Side-chain swaps in a minibinder against a T9SS type A sorting domain

The site poses a problem of mixed chemistry: exposed valines and aromatic rings lie across strands and loops, bordered by both acidic and basic side chains. A binder has to cover the nonpolar surface while accommodating these charges. The target is a T9SS type A sorting domain-containing protein from Allomuricauda, possibly a single domain of it, and the binder has 75 residues in four helices. Every structure and binding effect described here is computed rather than measured.

Target sequence: MKKFYFVLLMALPLLSFGQDLVTVNNEPLQQLKGFKMYPNPAYGSEVYITTETNGTKQIKVYDVFGEVVLTNRITTNTLDISRLVPGVYVLQVSEQKKTMTRKLVVK

Starting binder sequence: DLLDRFERARRSGPSPESLRRMGEILAEMPVEDGDDEEIELILEAARRRARRGEPEAARRFLEGFRSVLARYEAQ

Here is the predicted structure of the unmutated complex.
């Protein structure tokens, strides 16, 4: 069941991409050009977060219950996640008043 | 988008309804390859919350999570 749902969601990015062309920036508050976060799933103690700007970033990590479990301000492209137990988290990254939100899986 | 819905539910506060809704939203999120492991991680988070002395919060979250997951796991 979830794998069929996942396949359907793979098709949705194409539709969202077309809608982005029509609506321009379907993420109006999350314009972090070149945003990448890796590895995900994360197995080690660090996650790399890069953008086109590579400026100072404010990080908030929430657990699945919405509690903040990590806050950090990074000036490098490296976030220390060694204090996160294995789990699923929601990561919010802010750079120069632009924000991106991503699911982070720590294993 | 599901992440925006998660944030809105989180901002409404730690009520039984918001916890159930967060569980529903998490169950609708795409699961990467290794699905069973990600689901088990979510279930373990709920168990940790209950052991921490908040079994009702864990129960409300699991109500939302399992009701949606059961709908998709009709095998």
């Amino acid at each position: 069941m979830k794998k069929f749902y996942f396949v359907l969601l793979m098709a949705l990015p194409l539709l969202s991409f077309g809608q982005d062309l029509v609506t321009v920036n379907n993420e109006p508050l999350q314009q972090l050009k070149g945003f990448k976060m890796y590895p995900n799933p994360a197995y080690g103690s660090e996650v790399y977060i890069t953008t086109e700007t590579n400026g100072t970033k404010q990080i908030k990590v929430y657990d699945v219950f919405g509690e903040v479990v990590l806050t950090n301000r990074i000036t490098t492209n490296t976030l220390d996640i060694s204090r996160l137990v294995p789990g699923v988290y929601v990561l919010q990254v802010s750079e120069q008043k632009k924000t991106m939100t991503r699911k982070l899986v720590v294993k | 988008d599901l992440l925006d819905r998660f944030e809105r539910a989180r901002r409404s506060g730690p009520s039984p309804e918001s916890l159930r809704r967060m569980g529903e939203i998490l169950a609708e999120m795409p699961v990467e390859d290794g699905d069973d492991e990600e689901i088990e991680l979510i279930l373990e988070a709920a168990r940790r919350r209950a052991r921490r002395g908040e079994p009702e919060a864990a129960r409300r979250f699991l109500e939302g999570f399992r009701s949606v997951l059961a709908r998709y796991e009709a095998q």

Each mutant is made from the current lead, initially the starting binder, and compared with it. Swaps always refer to binder residues.

Mutant 1. R48K shortens a helix 3 arginine that only grazes target V85 and P86. Predicted binding is reduced, and the swap is dropped. K48 finds no lasting partner and the binder settles differently. Arginine's reach may help here, although so marginal a contact explains little.

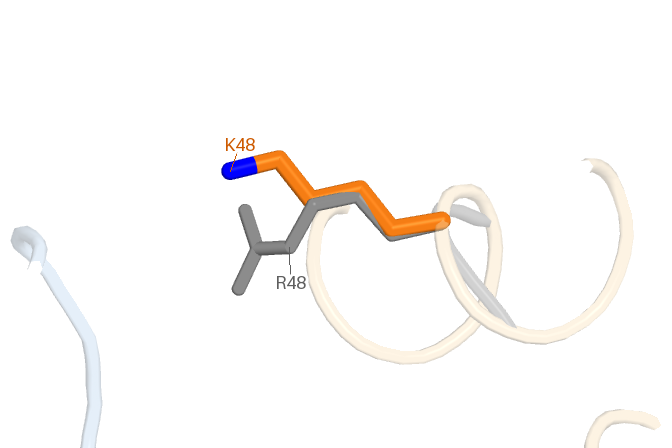
R48K, with the old binder overlaid on the new pose and no target residue near enough to draw; close-ups show old side chains in gray, new ones in orange and target residues in blue. Here and below, any dashes link polar atoms that lie close in one sampled model; the text goes by what most predictions agree on, which may be fewer bonds.

Mutant 2. E32T changes a helix 2 residue with no persistent target contact, while F61V removes a helix 4 ring resting against target V64 and F65. The result is a large predicted loss. No reliable pose emerges. Valine probably leaves a gap beside these nonpolar residues, but the two swaps are not separated.

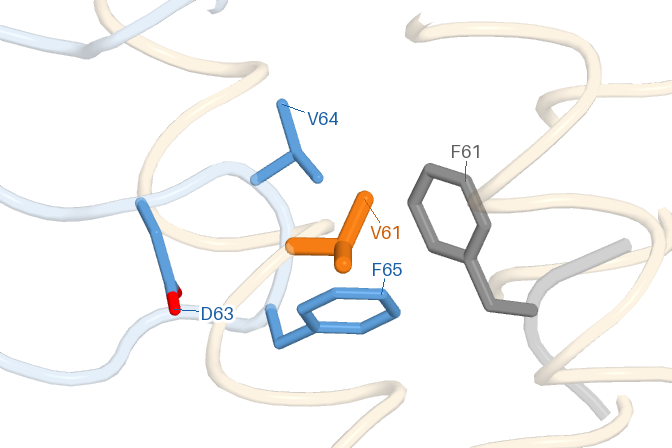
F61V overlaid on the earlier pose, with target D63, V64 and F65.

Mutant 3. S15T alters a loop residue that does not engage the target. R49K replaces a helix 3 arginine that lies against target F65 and forms a salt bridge with target E67. The pair outperforms in silico and becomes the current lead. K49 keeps both interactions, and T15 stays out of contact. In an adjusted pose, binder A45 meets target F65 while binder F6 leaves target G66. A closer fit around F65 could explain the gain, though neither swap can be credited alone.

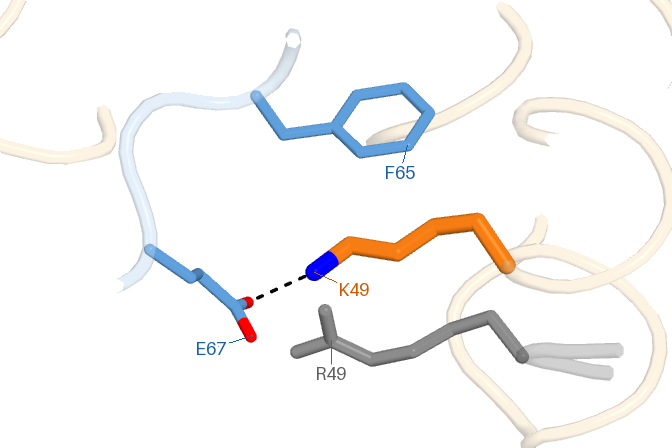
R49K with target F65 and E67.

Mutant 4. E7D shortens a helix 1 glutamate that brushes target Q92, and E37D shortens one in helix 3 that lies along target K107 and pairs with its charge. Together they are predicted to be severely damaging. The complex cannot be modelled with confidence. Both charges survive, so lost reach or aspartate's weaker helix preference may be responsible.

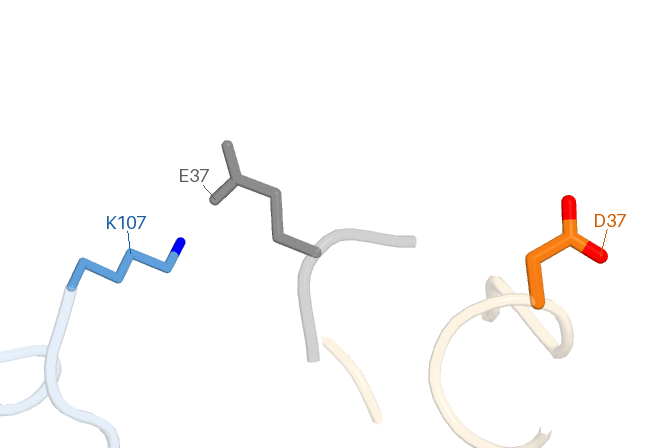
E37D overlaid on the earlier pose, with target K107.

Mutant 5. E38F and K49E both change helix 3, where E38 touches target V88 and V105 and bridges to K103, and binder K49 contacts target F65 and E67. Predicted binding is greatly reduced, with no dependable pose. The swaps remove two salt bridges and would put an acid beside target E67, any of which could contribute.

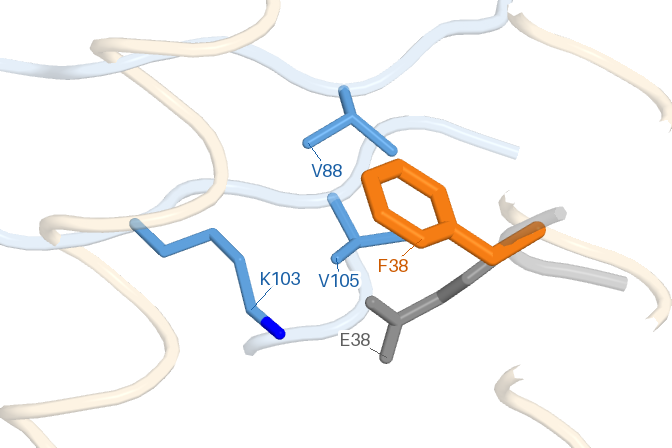
E38F overlaid on the earlier pose, with target V88, K103 and V105.

Mutant 6. M22V replaces a helix 2 methionine touching target F65, and L41Q replaces a helix 3 leucine covering target P86 and G87. This mutant underperforms heavily in silico, and its placement is uncertain. Valine may be too short to reach the ring, and glutamine too polar for the proline surface.

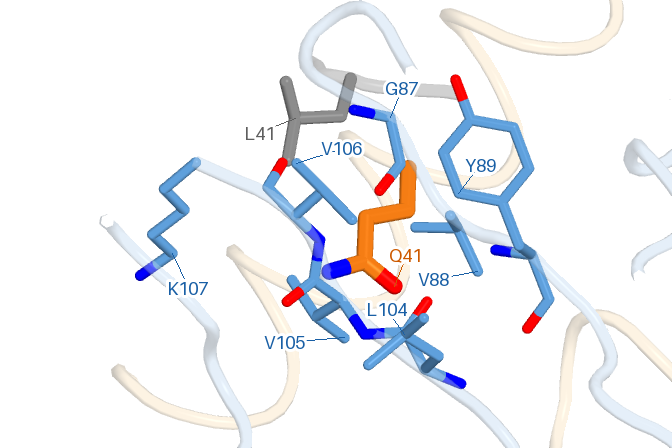
L41Q overlaid on the earlier pose, with nearby target residues including G87, V88 and V106.

Mutant 7. A45G removes the helix 3 methyl group that sits against target F65. A large predicted loss follows, and no convincing complex is obtained. Glycine offers no side chain to the ring and tends to loosen helices, so both packing and helix stability may suffer.

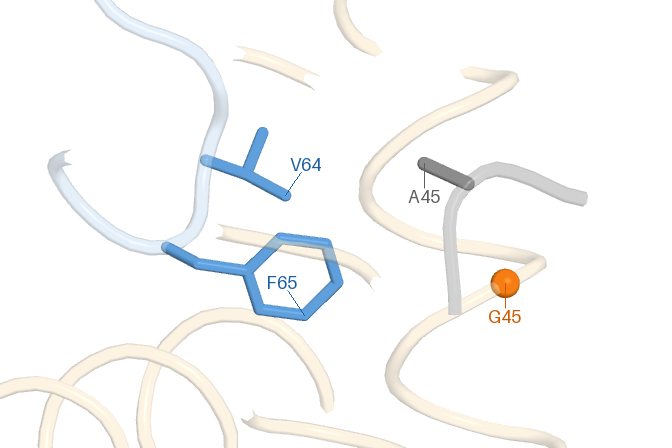
A45G overlaid on the earlier pose, with target V64 and F65.

Mutant 8. R10F substitutes an aromatic ring for the helix 1 arginine that lies across target Y62 and G66. The swap is predicted to be highly damaging. The binder has no well-defined pose, suggesting that a rigid, neutral ring cannot stand in for a flexible cation, even beside a tyrosine.

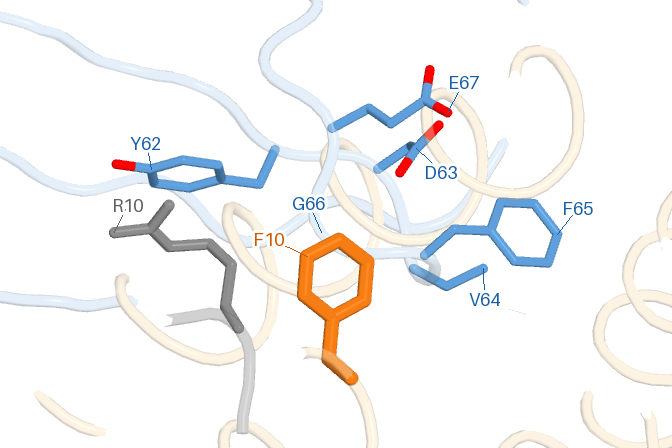
R10F overlaid on the earlier pose, with target Y62 through E67.

Mutant 9. Y72R replaces a helix 4 tyrosine touching target L8, in the hydrophobic N-terminal stretch outside the main site. Predicted binding is improved, and this mutant is the new current lead. R72 makes no sustained contact, so the gain has no direct explanation at the interface. Removing a stray hydrophobic contact may favor the main binding mode.

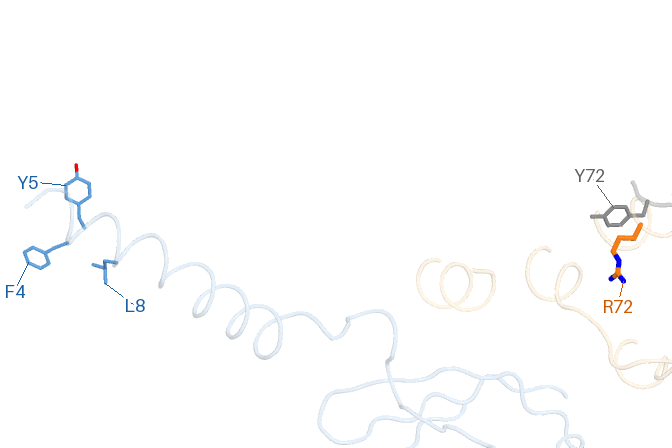
Y72R with target F4, Y5 and L8.

Mutant 10. E38Q neutralizes the glutamate that, in the current lead, touches target V88 and bridges to K103. It underperforms in silico. Q38 contacts target V88 and V105 and hydrogen-bonds to K103, while binder A45 loses target F65. A neutral hydrogen bond appears to be an incomplete substitute for the charge pair.

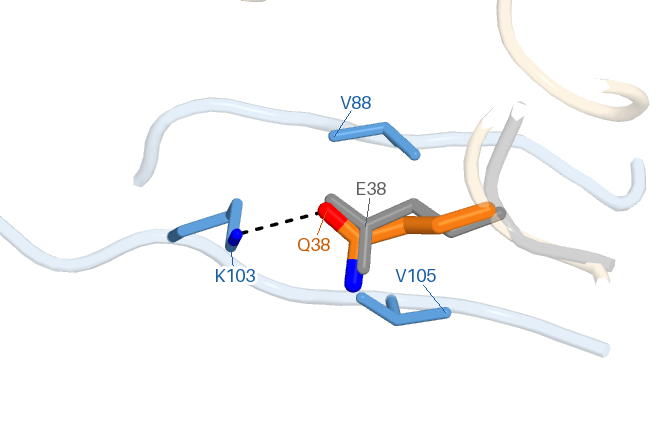
E38Q with target V88, K103 and V105.

Mutant 11. R10H places histidine where arginine spans target Y62 and G66. The predicted loss is large. Yet H10 retains both contacts and adds a hydrogen bond to the G66 backbone, and binder E7 gains one to target Q92. These contacts do not explain the result; arginine's length or positive charge may be worth more than the added bonds.

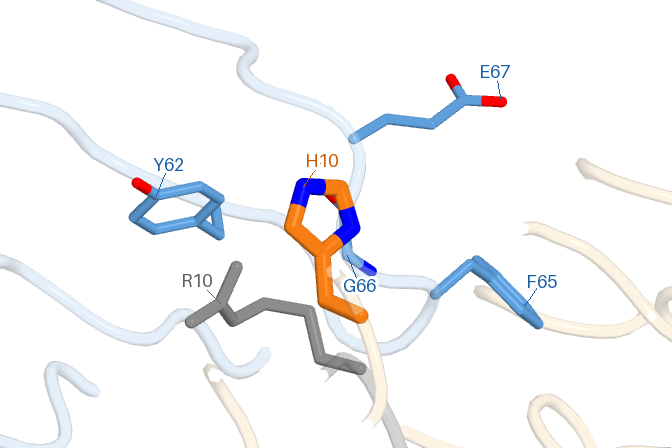
R10H with target Y62, F65, G66 and E67.

Mutant 12. E38M replaces the partner of target V88 and K103, and E54Y removes a loop acid lying near the like charge of target E67. Predicted binding is sharply reduced. M38 keeps V88 but has no salt bridge, Y54 does not engage the target, and binder A45 loses target F65. Any relief of repulsion seems insufficient. The missing bridge is a plausible cause, consistent with E38Q, though Y54 may contribute.

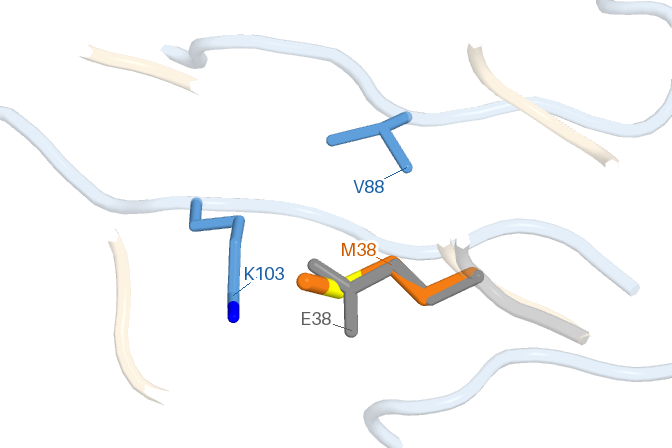
E38M with target V88 and K103, the old binder overlaid on the new pose.

Mutant 13. D35Q neutralizes a loop aspartate paired with target K107, and K49N replaces the lysine that contacts target F65 and E67. The combination is predicted to be very damaging, leaving no credible pose. Losing salt bridges on both sides of the nonpolar patch is the likely reason, but their shares are unknown.

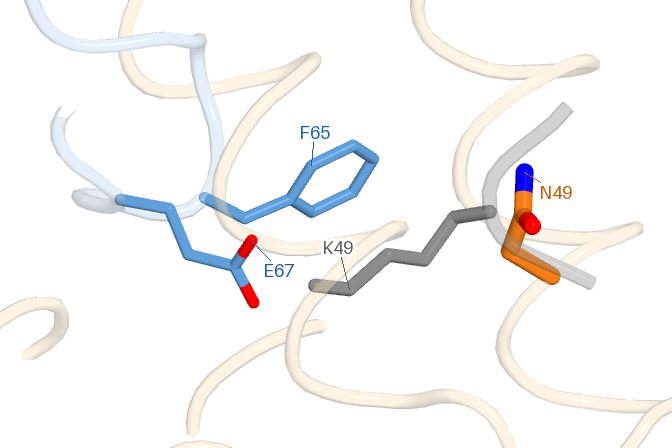
K49N overlaid on the earlier pose, with target F65 and E67.

Mutant 14. P30R replaces a helix 2 proline whose backbone hydrogen-bonds to target K103. It underperforms by a wide margin in silico, and the binder cannot be placed reliably. A bulky cation may repel K103 or disturb the acidic binder segment that follows.

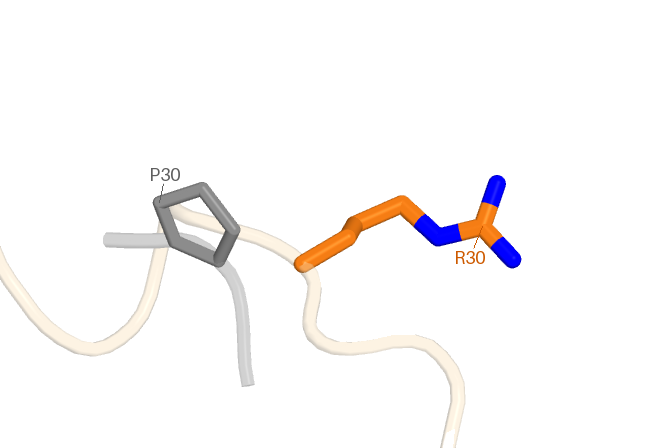
P30R overlaid on the earlier pose, with no target residue near enough to draw.

Mutant 15. M22L exchanges the methionine against target F65 for leucine. Predicted binding is essentially unchanged, and the current lead keeps methionine. L22 maintains the contact, and binder F6 picks up target Y62. Either sizeable aliphatic side chain seems able to cover the ring.

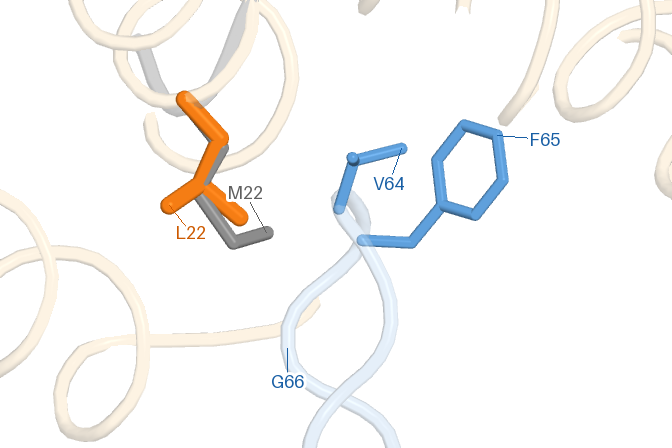
M22L with target V64, F65 and G66.

Mutant 16. R10L puts an aliphatic residue in place of the arginine over target Y62 and G66. The outcome is a predicted loss, smaller than with phenylalanine or histidine. L10 preserves both contacts. Leucine may mimic arginine's nonpolar stem better than a ring does, but all three replacements lack its long, positively charged reach.

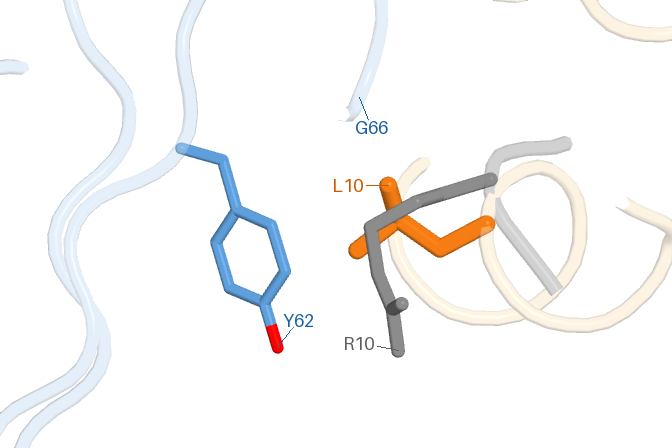
R10L with target Y62 and G66.

Mutant 17. L26Q changes a helix 2 leucine touching target V64, and F61M changes the ring against target V64 and F65. Predicted binding is greatly reduced, and no trustworthy pose results. Added polarity and the missing ring probably weaken the nonpolar pocket around V64, although neither swap is tested alone.

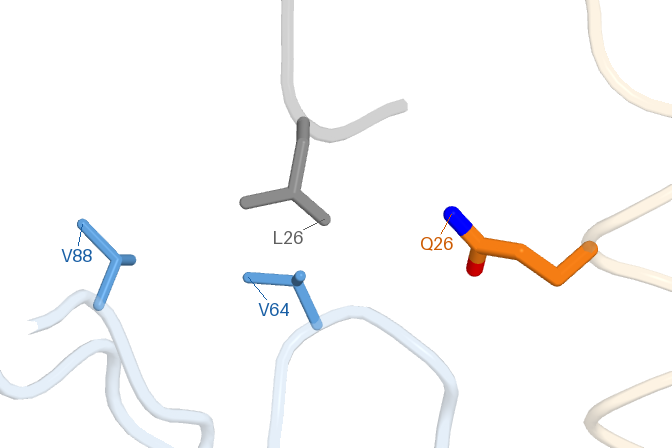
L26Q overlaid on the earlier pose, with target V64 and V88.

Mutant 18. P30A puts alanine in place of the proline whose backbone bonds to target K103. The swap is predicted to be advantageous and enters the current lead. A30 makes no lasting contact and binder A45 loses target F65, but binder D33 now forms a salt bridge with target K103. A small, neutral residue may free the backbone to present D33, without the bulk and charge that arginine brought.

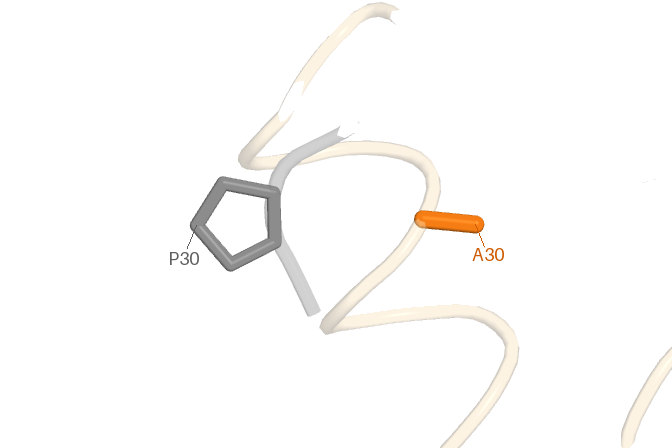
P30A, with the old binder overlaid on the new pose and no target residue near enough to draw.

The best design overall is mutant 18, carrying S15T, P30A, R49K and Y72R. It far outperforms the starting binder in silico, and its interface is predicted with confidence.

Final binder sequence: DLLDRFERARRSGPTPESLRRMGEILAEMAVEDGDDEEIELILEAARRKARRGEPEAARRFLEGFRSVLARREAQ

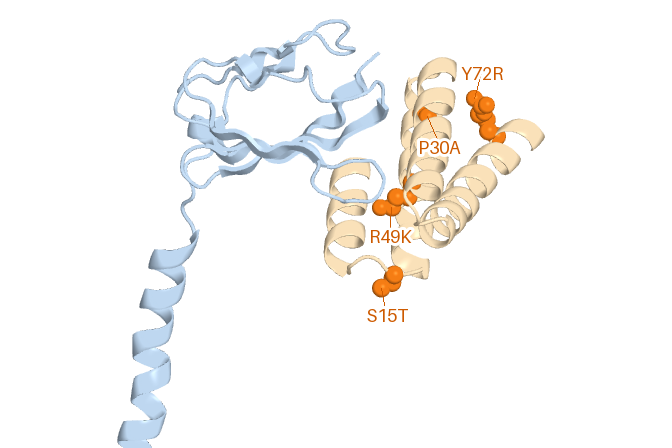
The final complex, with the target in pale blue, the binder in pale orange and side chains that differ from the start as orange spheres.

The predictions favor a nonpolar center flanked by complementary charges. Binder F6, L19, M22, L26 and F61 surround target V64 and F65, with leucine tolerated at 22. Binder L41 and I42 cover target P86 through V88, and binder L3 reaches target V90, T101 and R102. Of these, L3, F6, L19 and I42 are never varied. At the edges, the models favor binder R10 over target Y62 and G66, a cation at 49 for target E67, acids at 33 and 38 for target K103, and acids at 35 and 37 for target K107. Alanine suits 30 and 45, and arginine suits 48 and 72.

The predictions disfavor replacing R10 with the rings or leucine tested, neutralizing E38, and placing arginine at 30 or glycine at 45. Shrinking the nonpolar center, making it polar, shortening E37, or removing the charges at 35 and 49 also looks unfavorable, though that evidence comes only from paired swaps.